Designing a minibinder against a Bacillus DUF2577 protein

The target is a DUF2577 domain-containing protein from an unclassified Bacillus, and the sequence may cover just one of its domains.

Target sequence: MSFPGLINFIQEVSKQTNMNFVFSGEVTSASPLVVRTNDIDLDKEELKIATSAKSGLATGDEVLLIKQGAFFIVVAKVEEVT

The site combines a largely hydrophobic helical stretch (F3, L6, F9, I10, V13) with strands and loops carrying F23, I40, F72 and the acidic D39, D43, E45 and E46. The binder is helical and has 89 residues.

Starting binder: SNEEEFRKENKKNEKELLKVEREFIKNLEELAEKSGSEEIKEAAKKLKRDVKIAAVQVIEQEDLEAKRRMISLLKAVIKDLKEMIKALN

The predicted pose of the binder on its target:
């Protein structure tokens, strides 16, 4: 039975102290919110959103994500400086 | 060069991990749906979330060994999921 091995691996990955906590994502759907990071789509089961970022997200927008516990927090829309 | 080979191998395993992760989610969701059990459905949601988050982290770190290990573990779990689904049919 292989489930315990997978669960242990997940626990090891989540506890690594040198892991990057800051990620870049792309909004692939605004309603319902879906954000793609590292080619994996995150939805309401994996996302939280900063109150300041709730309005103004559109498909194609780049966002900053911070991993906190079992969630990725959508912090802000980011864009190039012109 | 060694750097170019590492990038190629890393990219290859990243593509394989994404493929296997999608197959894992497909089979996990099928098991949950066919089970008719709210307990199994809730456990599947949690496991799906945990696997998605772990995959994001492993890919971001460019950790070739972690990718290989995760691929192997997911393939083994997919086999188990397929057997469980078959048992429900």
């Amino acid at each position: 039975m292989s489930f315990p091995g997978l669960i242990n691996f997940i626990q090891e990955v989540s506890k690594q102290t040198n892991m990057n906590f800051v990620f870049s994502g792309e909004v692939t759907s605004a309603s319902p919110l879906v954000v793609r990071t590292n080619d994996i789509d995150l939805d309401k089961e994996e996302l939280k959103i900063a109150t300041s970022a709730k309005s103004g997200l559109a498909t194609g927008d780049e966002v900053l994500l911070i991993k906190q516990g079992a969630f990725f927090i959508v912090v802000a829309k980011v864009e190039e400086v012109t | 060069s060694n750097e170019e080979e590492f990038r190629k191998e890393n990219k290859k395993n990243e593509k394989e991990l994404l493929k296997v992760e999608r197959e894992f989610i497909k089979n996990l969701e099928e098991l949950a749906e066919k089970s008719g059990s709210e307990e199994i459905k809730e456990a599947a949601k949690k496991l799906k979330r945990d696997v998605k988050i772990a995959a994001v982290q492993v890919i971001e770190q460019e950790d070739l060994e972690a990718k290989r290990r995760m691929i192997s573990l997911l393939k083994a779990v997919i086999k188990d999921l397929k057997e469980m689904i078959k048992a429900l049919n």

Every structure and outcome here is computed, and none rests on a binding measurement. Swaps always refer to binder residues. Each mutant is made from, and compared with, the best design so far, called the template.

We begin with K45→R + I53→V + E60→D. In the binder, K45 has no steady contact, I53 rests on target K67, A70 and F72, and E60 meets target F23 and hydrogen-bonds to N38. Predicted affinity is higher, and this mutant becomes the template. V53 keeps the same partners, D60 hydrogen-bonds to target N20 instead, and the binder's R49 gains a bond to the backbone of target E45. No single swap can be credited.

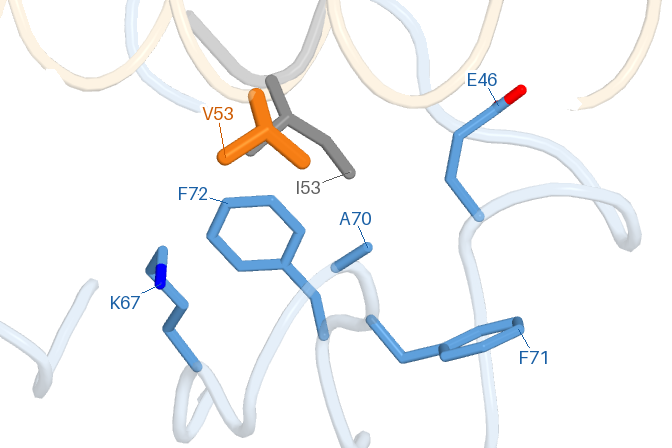
I53→V near target K67, A70 and F72, with the old side chain gray, the new one orange and target residues blue. Each close-up shows one of several predicted models, with close polar atoms joined by dashes; some don't hold up in repeat predictions, and the text doesn't count them.

M84→F alters a helix 3 residue that grazes target F3. Predicted affinity is about the same, so the template stays. The ring lies against target M1 and F3, but extra contact here apparently adds little.

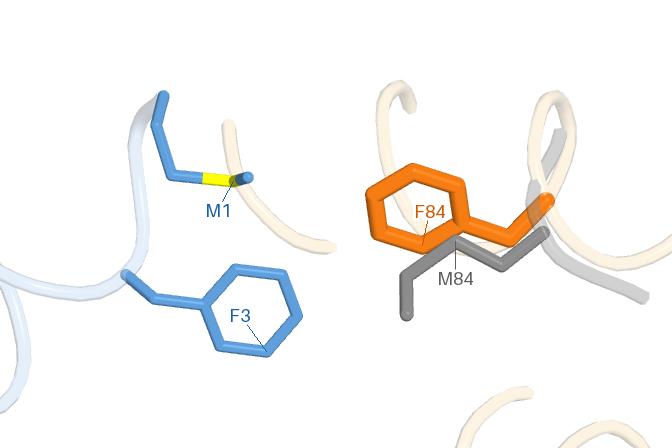
M84→F beside target M1 and F3.

Next is V56→Y + I59→L + D60→S. V56 sits among target F23, T37, I40 and F72, I59 touches target N38 and I40, and D60 bonds to target N20. Predicted affinity is far lower, and the mutant is dropped. It cannot be placed reliably on the target. Tyrosine may be too large for the space valine fills, though the other swaps could contribute.

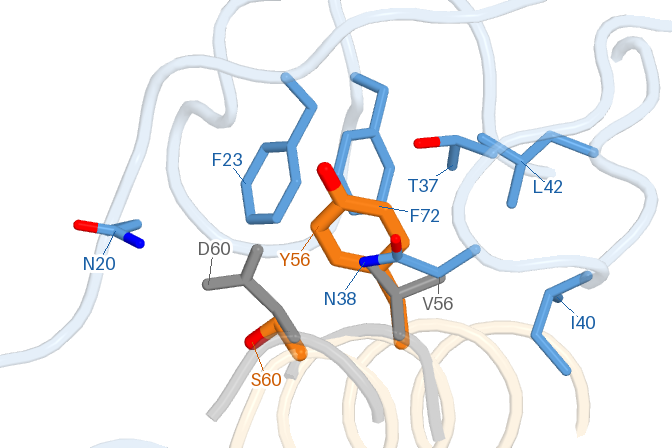
V56→Y and D60→S laid onto the earlier pose, near target N20, F23, I40 and F72.

In K48→R + Q61→L + M84→R, K48 starts in a salt bridge with target D43, Q61 hydrogen-bonds to target Q16, and M84 brushes target F3. The template stays, since predicted affinity is lower. R48 bridges to target D43 and E46, but the binder's K52 loses D43, so the two may compete. L61 trades its hydrogen bond for contact with target T17.

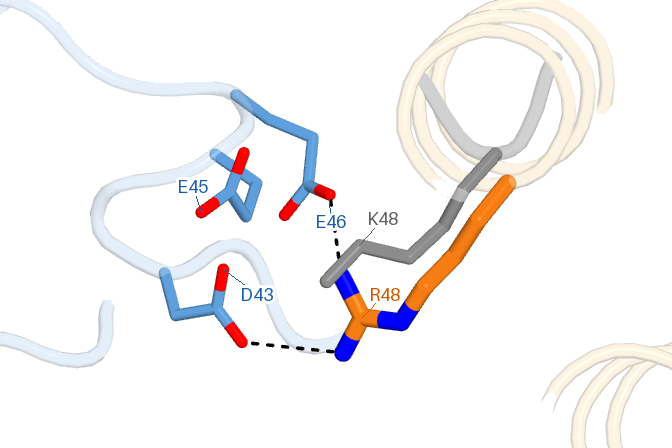
K48→R with target D43, E45 and E46.

F24→Q + L74→F + D80→E changes F24 and L74, both against target L6, and D80, which hydrogen-bonds to target S2. Predicted affinity is much lower, and we keep the template. The binder shifts, with Q24 and F74 leaving target L6 and E80 losing the bond to S2. Disturbing the hydrophobic cover over L6 is a plausible cause.

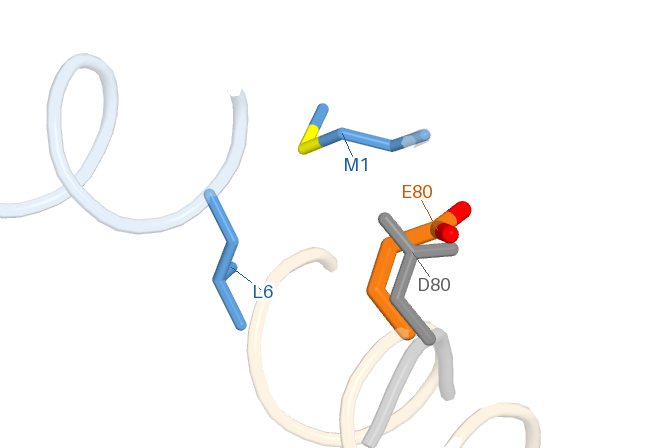
D80→E near target M1 and L6, with the old binder laid onto the new pose.

Q57→M replaces a helix 2 glutamine lying against target V13, M19 and K67. This gives higher predicted affinity and a new template. Methionine keeps those partners and adds target F23. A flexible nonpolar chain probably suits these greasy surroundings better than an amide, which is costly to strip of water.

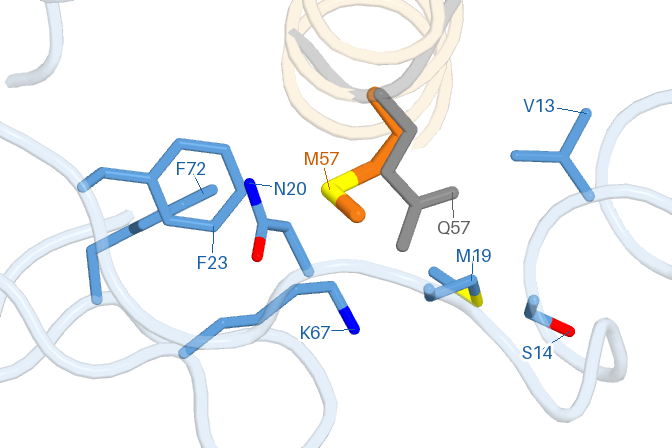
Q57→M among target V13, M19, F23 and K67.

Consider E14→K + A54→T + L81→V. E14 sits near the like charge of target D39, A54 skims target I10 and V13, and L81 contacts target F3. Predicted affinity is higher, and all three swaps carry forward. K14 turns repulsion into a salt bridge, T54 fits against target F9, I10 and V13, and V81 retains F3. Both charge and packing may help.

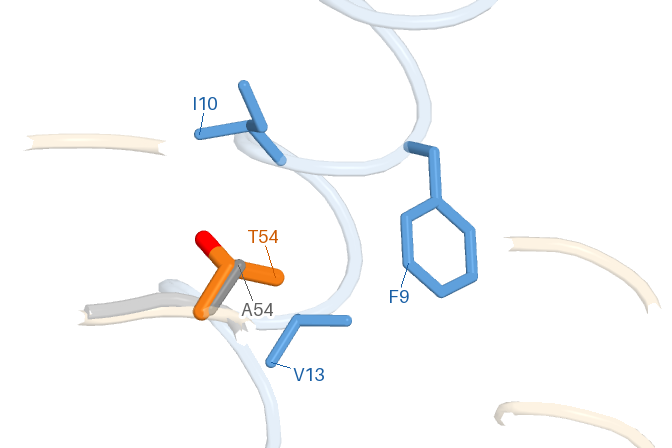
A54→T facing target F9, I10 and V13.

K52→M changes a lysine that lies along target I40, hydrogen-bonds to the D41 backbone and forms salt bridges with D43 and E46. Predicted affinity is far lower, leaving the template unchanged. No reliable binding arrangement emerges. Methionine has similar length but lacks the charged amino group, which likely anchors the binder in this acidic patch.

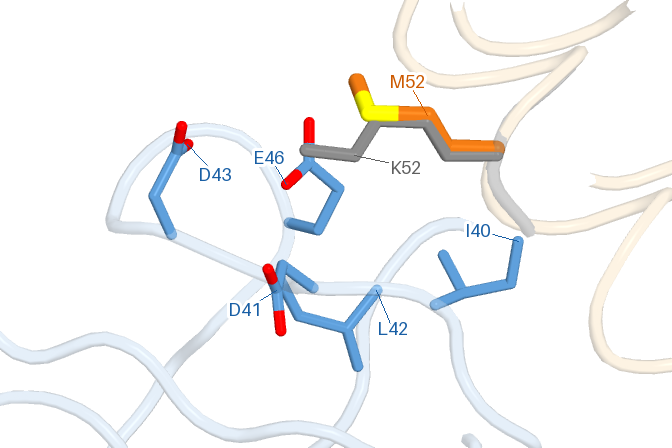
K52→M laid onto the earlier pose, near target I40, D41, D43 and E46.

With E21→D + I59→E + M70→I, the old residues respectively brush target I40, contact target N38 and I40, and rest on target F9. The mutant has much lower predicted affinity and is discarded. E59 brings negative charge near target D39, and the binder's K14 loses its bridge to that residue. Repulsion may add to the cost of removing isoleucine.

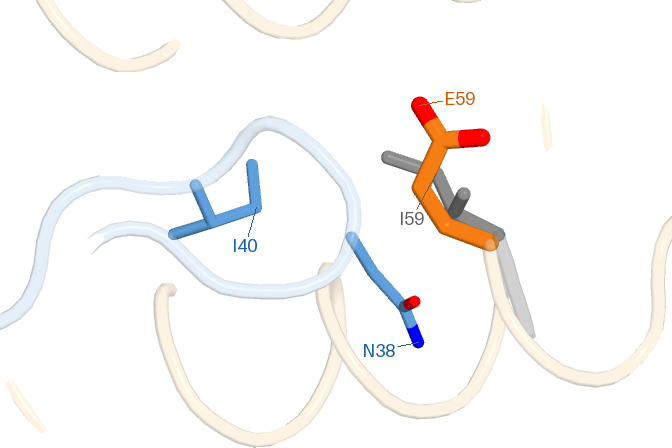
I59→E beside target N38 and I40.

Now take D50→G + V58→L + Q61→V. D50 lies on target I10, V58 on target F9 and V13, and Q61 bonds to target Q16. Predicted affinity comes out higher, making this the template. G50 removes a charge from a hydrophobic surface, which may help, while L58 keeps valine's partners and V61 grazes target M19. The binder's R22 gains a bond to the backbone of target D39. K14 loses its salt bridge, which thus seems dispensable.

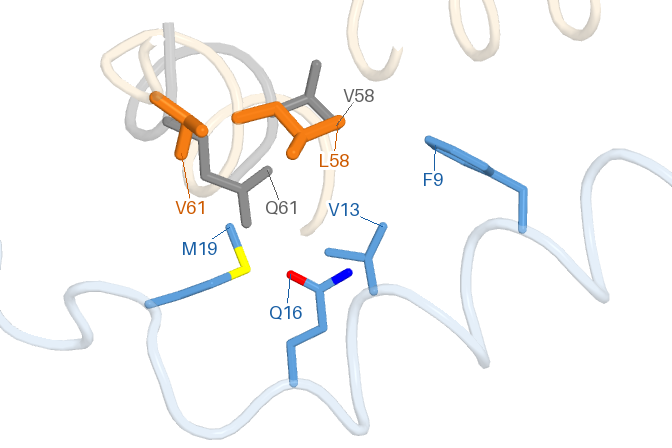
V58→L and Q61→V near target F9, V13, Q16 and M19.

V51→T + A55→I + R69→Y alters V51 on target L6, A55 at the edge of target I40, and R69, which lies on target F9 and pairs with E12. Predicted affinity is far lower, so the template stands. I55 gains firmer contact, but Y69 forfeits the salt bridge and polar T51 hardly reaches target L6. Either loss could matter.

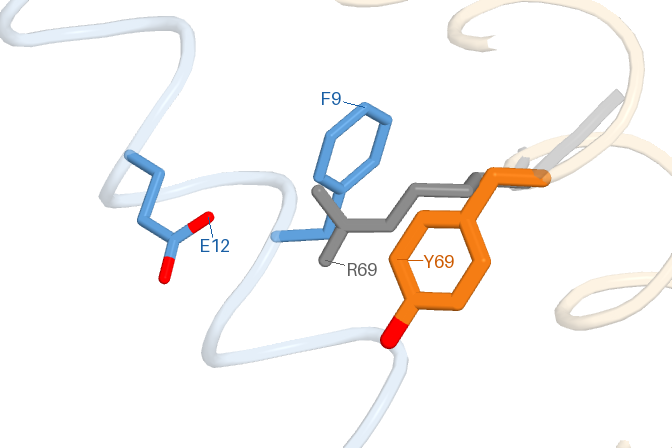
R69→Y with target F9 and E12.

In I25→V + V61→N + A66→L, I25 has no steady target contact, V61 skims target M19, and A66 skims target F9. We get higher predicted affinity and adopt the mutant. L66 now presses against target F9, and the binder's L58 moves from target V13 to M19. V25 and N61 add no contacts, so fuller cover of F9 is a likely, though unisolated, reason.

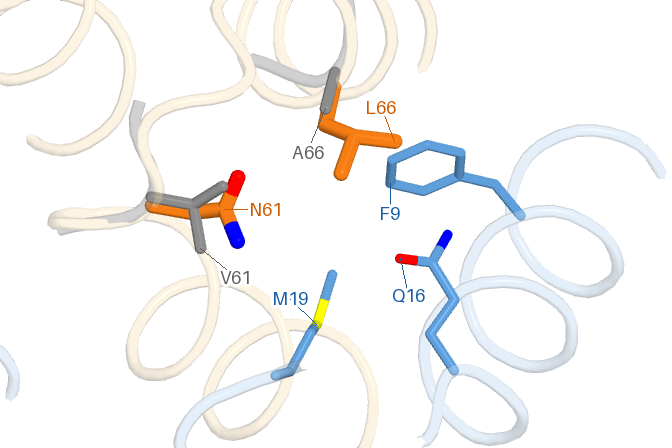
A66→L and V61→N near target F9, Q16 and M19.

L18→M + K52→L + I59→A changes L18 on target D39 and I40, K52 with its bonds to target D41 and E46, and I59 on target N38. Predicted affinity is much lower, and the swaps are dropped. L52 retains only target I40, and the binder's V56 loses its backbone bond to target N38. The result agrees with K52→M in suggesting a need for positive charge there.

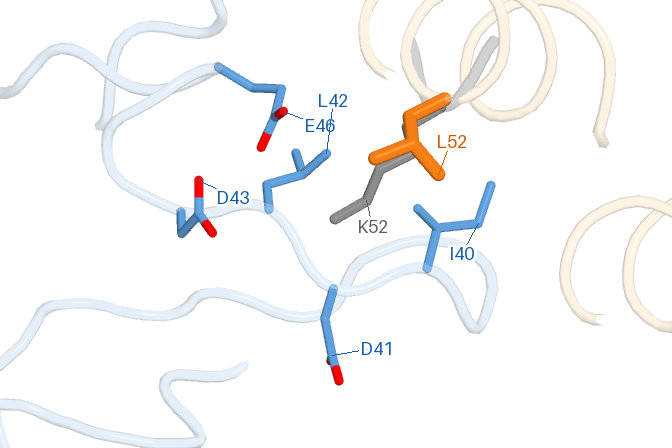
K52→L near target I40, D41, D43 and E46.

R22→K + N61→V + L66→F involves R22, bonded to the backbone of target D39, N61 near target M19, and L66 on target F9. Lower predicted affinity keeps the template in place. K22 loses its bond, V61 meets target Q16, and F66 leaves target F9 for E12, V13 and Q16. The binder's M57 and L58 both lose target M19, so the larger ring may disturb its neighbors.

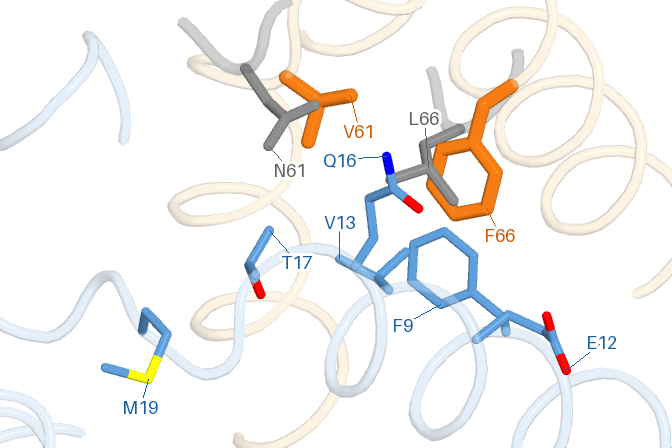
L66→F and N61→V near target F9, E12, V13 and Q16.

For G50→Y + I59→N + A76→T, G50 starts close to target I10, I59 rests on target N38, and the A76 backbone bonds to target S2. Predicted affinity is far lower, and the template is retained. Y50 reaches target I10 and A70, and N59 bonds to the target N38 backbone. However, T76 loses the S2 bond and the binder's L18 leaves target D39 and I40. The new bulk may push the binder out of register.

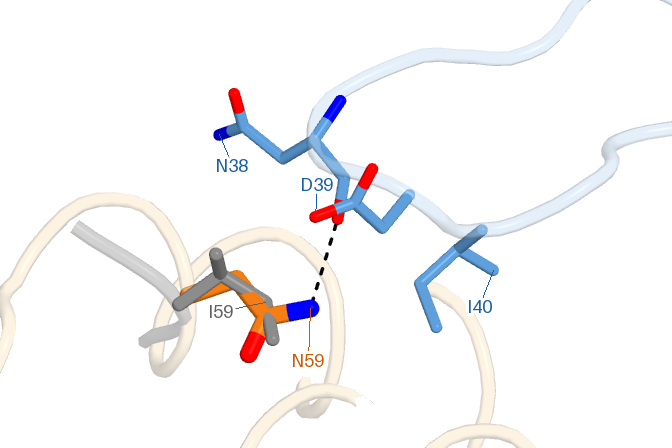
I59→N beside target N38, D39 and I40.

V51→P replaces a valine in the middle of helix 2 that contacts target L6. With predicted affinity much lower, it is set aside. The binder adopts a different pose, placing P51 against target F21. Proline cannot donate a backbone hydrogen bond and probably distorts this central helix, besides giving up valine's contact.

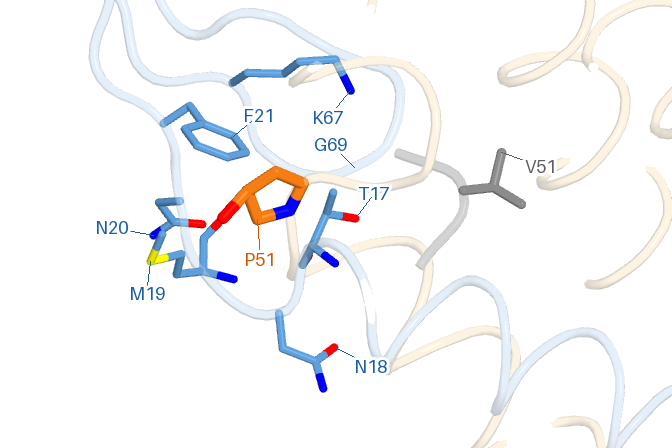
V51→P near target M19, N20 and F21, with the old binder laid onto the new pose.

In R49→F + M57→W + L74→F, R49 bonds to the backbone of target E45 and touches E46, A70 and F71. M57 lies among target M19, F23 and K67, and L74 covers target L6. Predicted affinity is far lower, and the template holds. F49 contacts target F71 and F72 but loses the hydrogen bond, W57 moves to target T17, and F74 again leaves target L6. The rings may be too bulky for the existing fit.

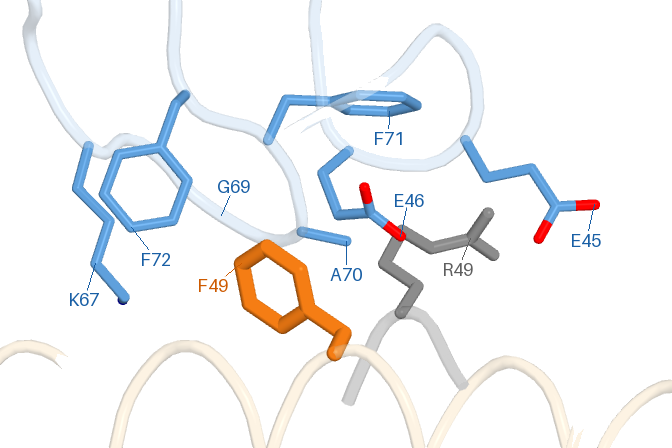
R49→F near target E45, E46, F71 and F72.

The best design is therefore the template produced by I25→V + V61→N + A66→L. Its predicted affinity is far higher than that of the starting binder, and its interface is modelled with confidence.

Final binder: SNEEEFRKENKKNKKELLKVEREFVKNLEELAEKSGSEEIKEAARKLKRGVKVTAVMLIDNEDLELKRRMISLLKAVIKDVKEMIKALN

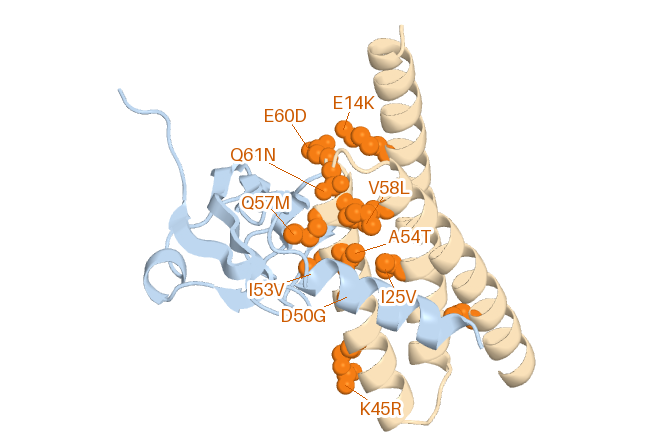
The final complex, with the target pale blue, the binder pale orange and side chains that differ from the start as orange spheres.

The predictions favor a binder that covers the target's helix with nonpolar side chains. Binder F24, L47, V51, L73, L74 and V77 surround target L6, while L58, L66 and M70 help cover target F9. Beside target F23, they favor compact V56 and flexible M57. The clearest polar requirement is a positive side chain at binder position 52, facing target D41 and E46. The best design also keeps bonds from binder R22, R49, R69 and D80 to target D39, E45, E12 and S2 respectively, though none is tested alone.

The predictions argue against a neutral residue at binder position 52 and proline in helix 2. More tentatively, since these swaps come in groups, they disfavor replacing binder I59, placing acids near target D39, and adding aromatic rings at binder positions 50, 56, 57, 66 or 74.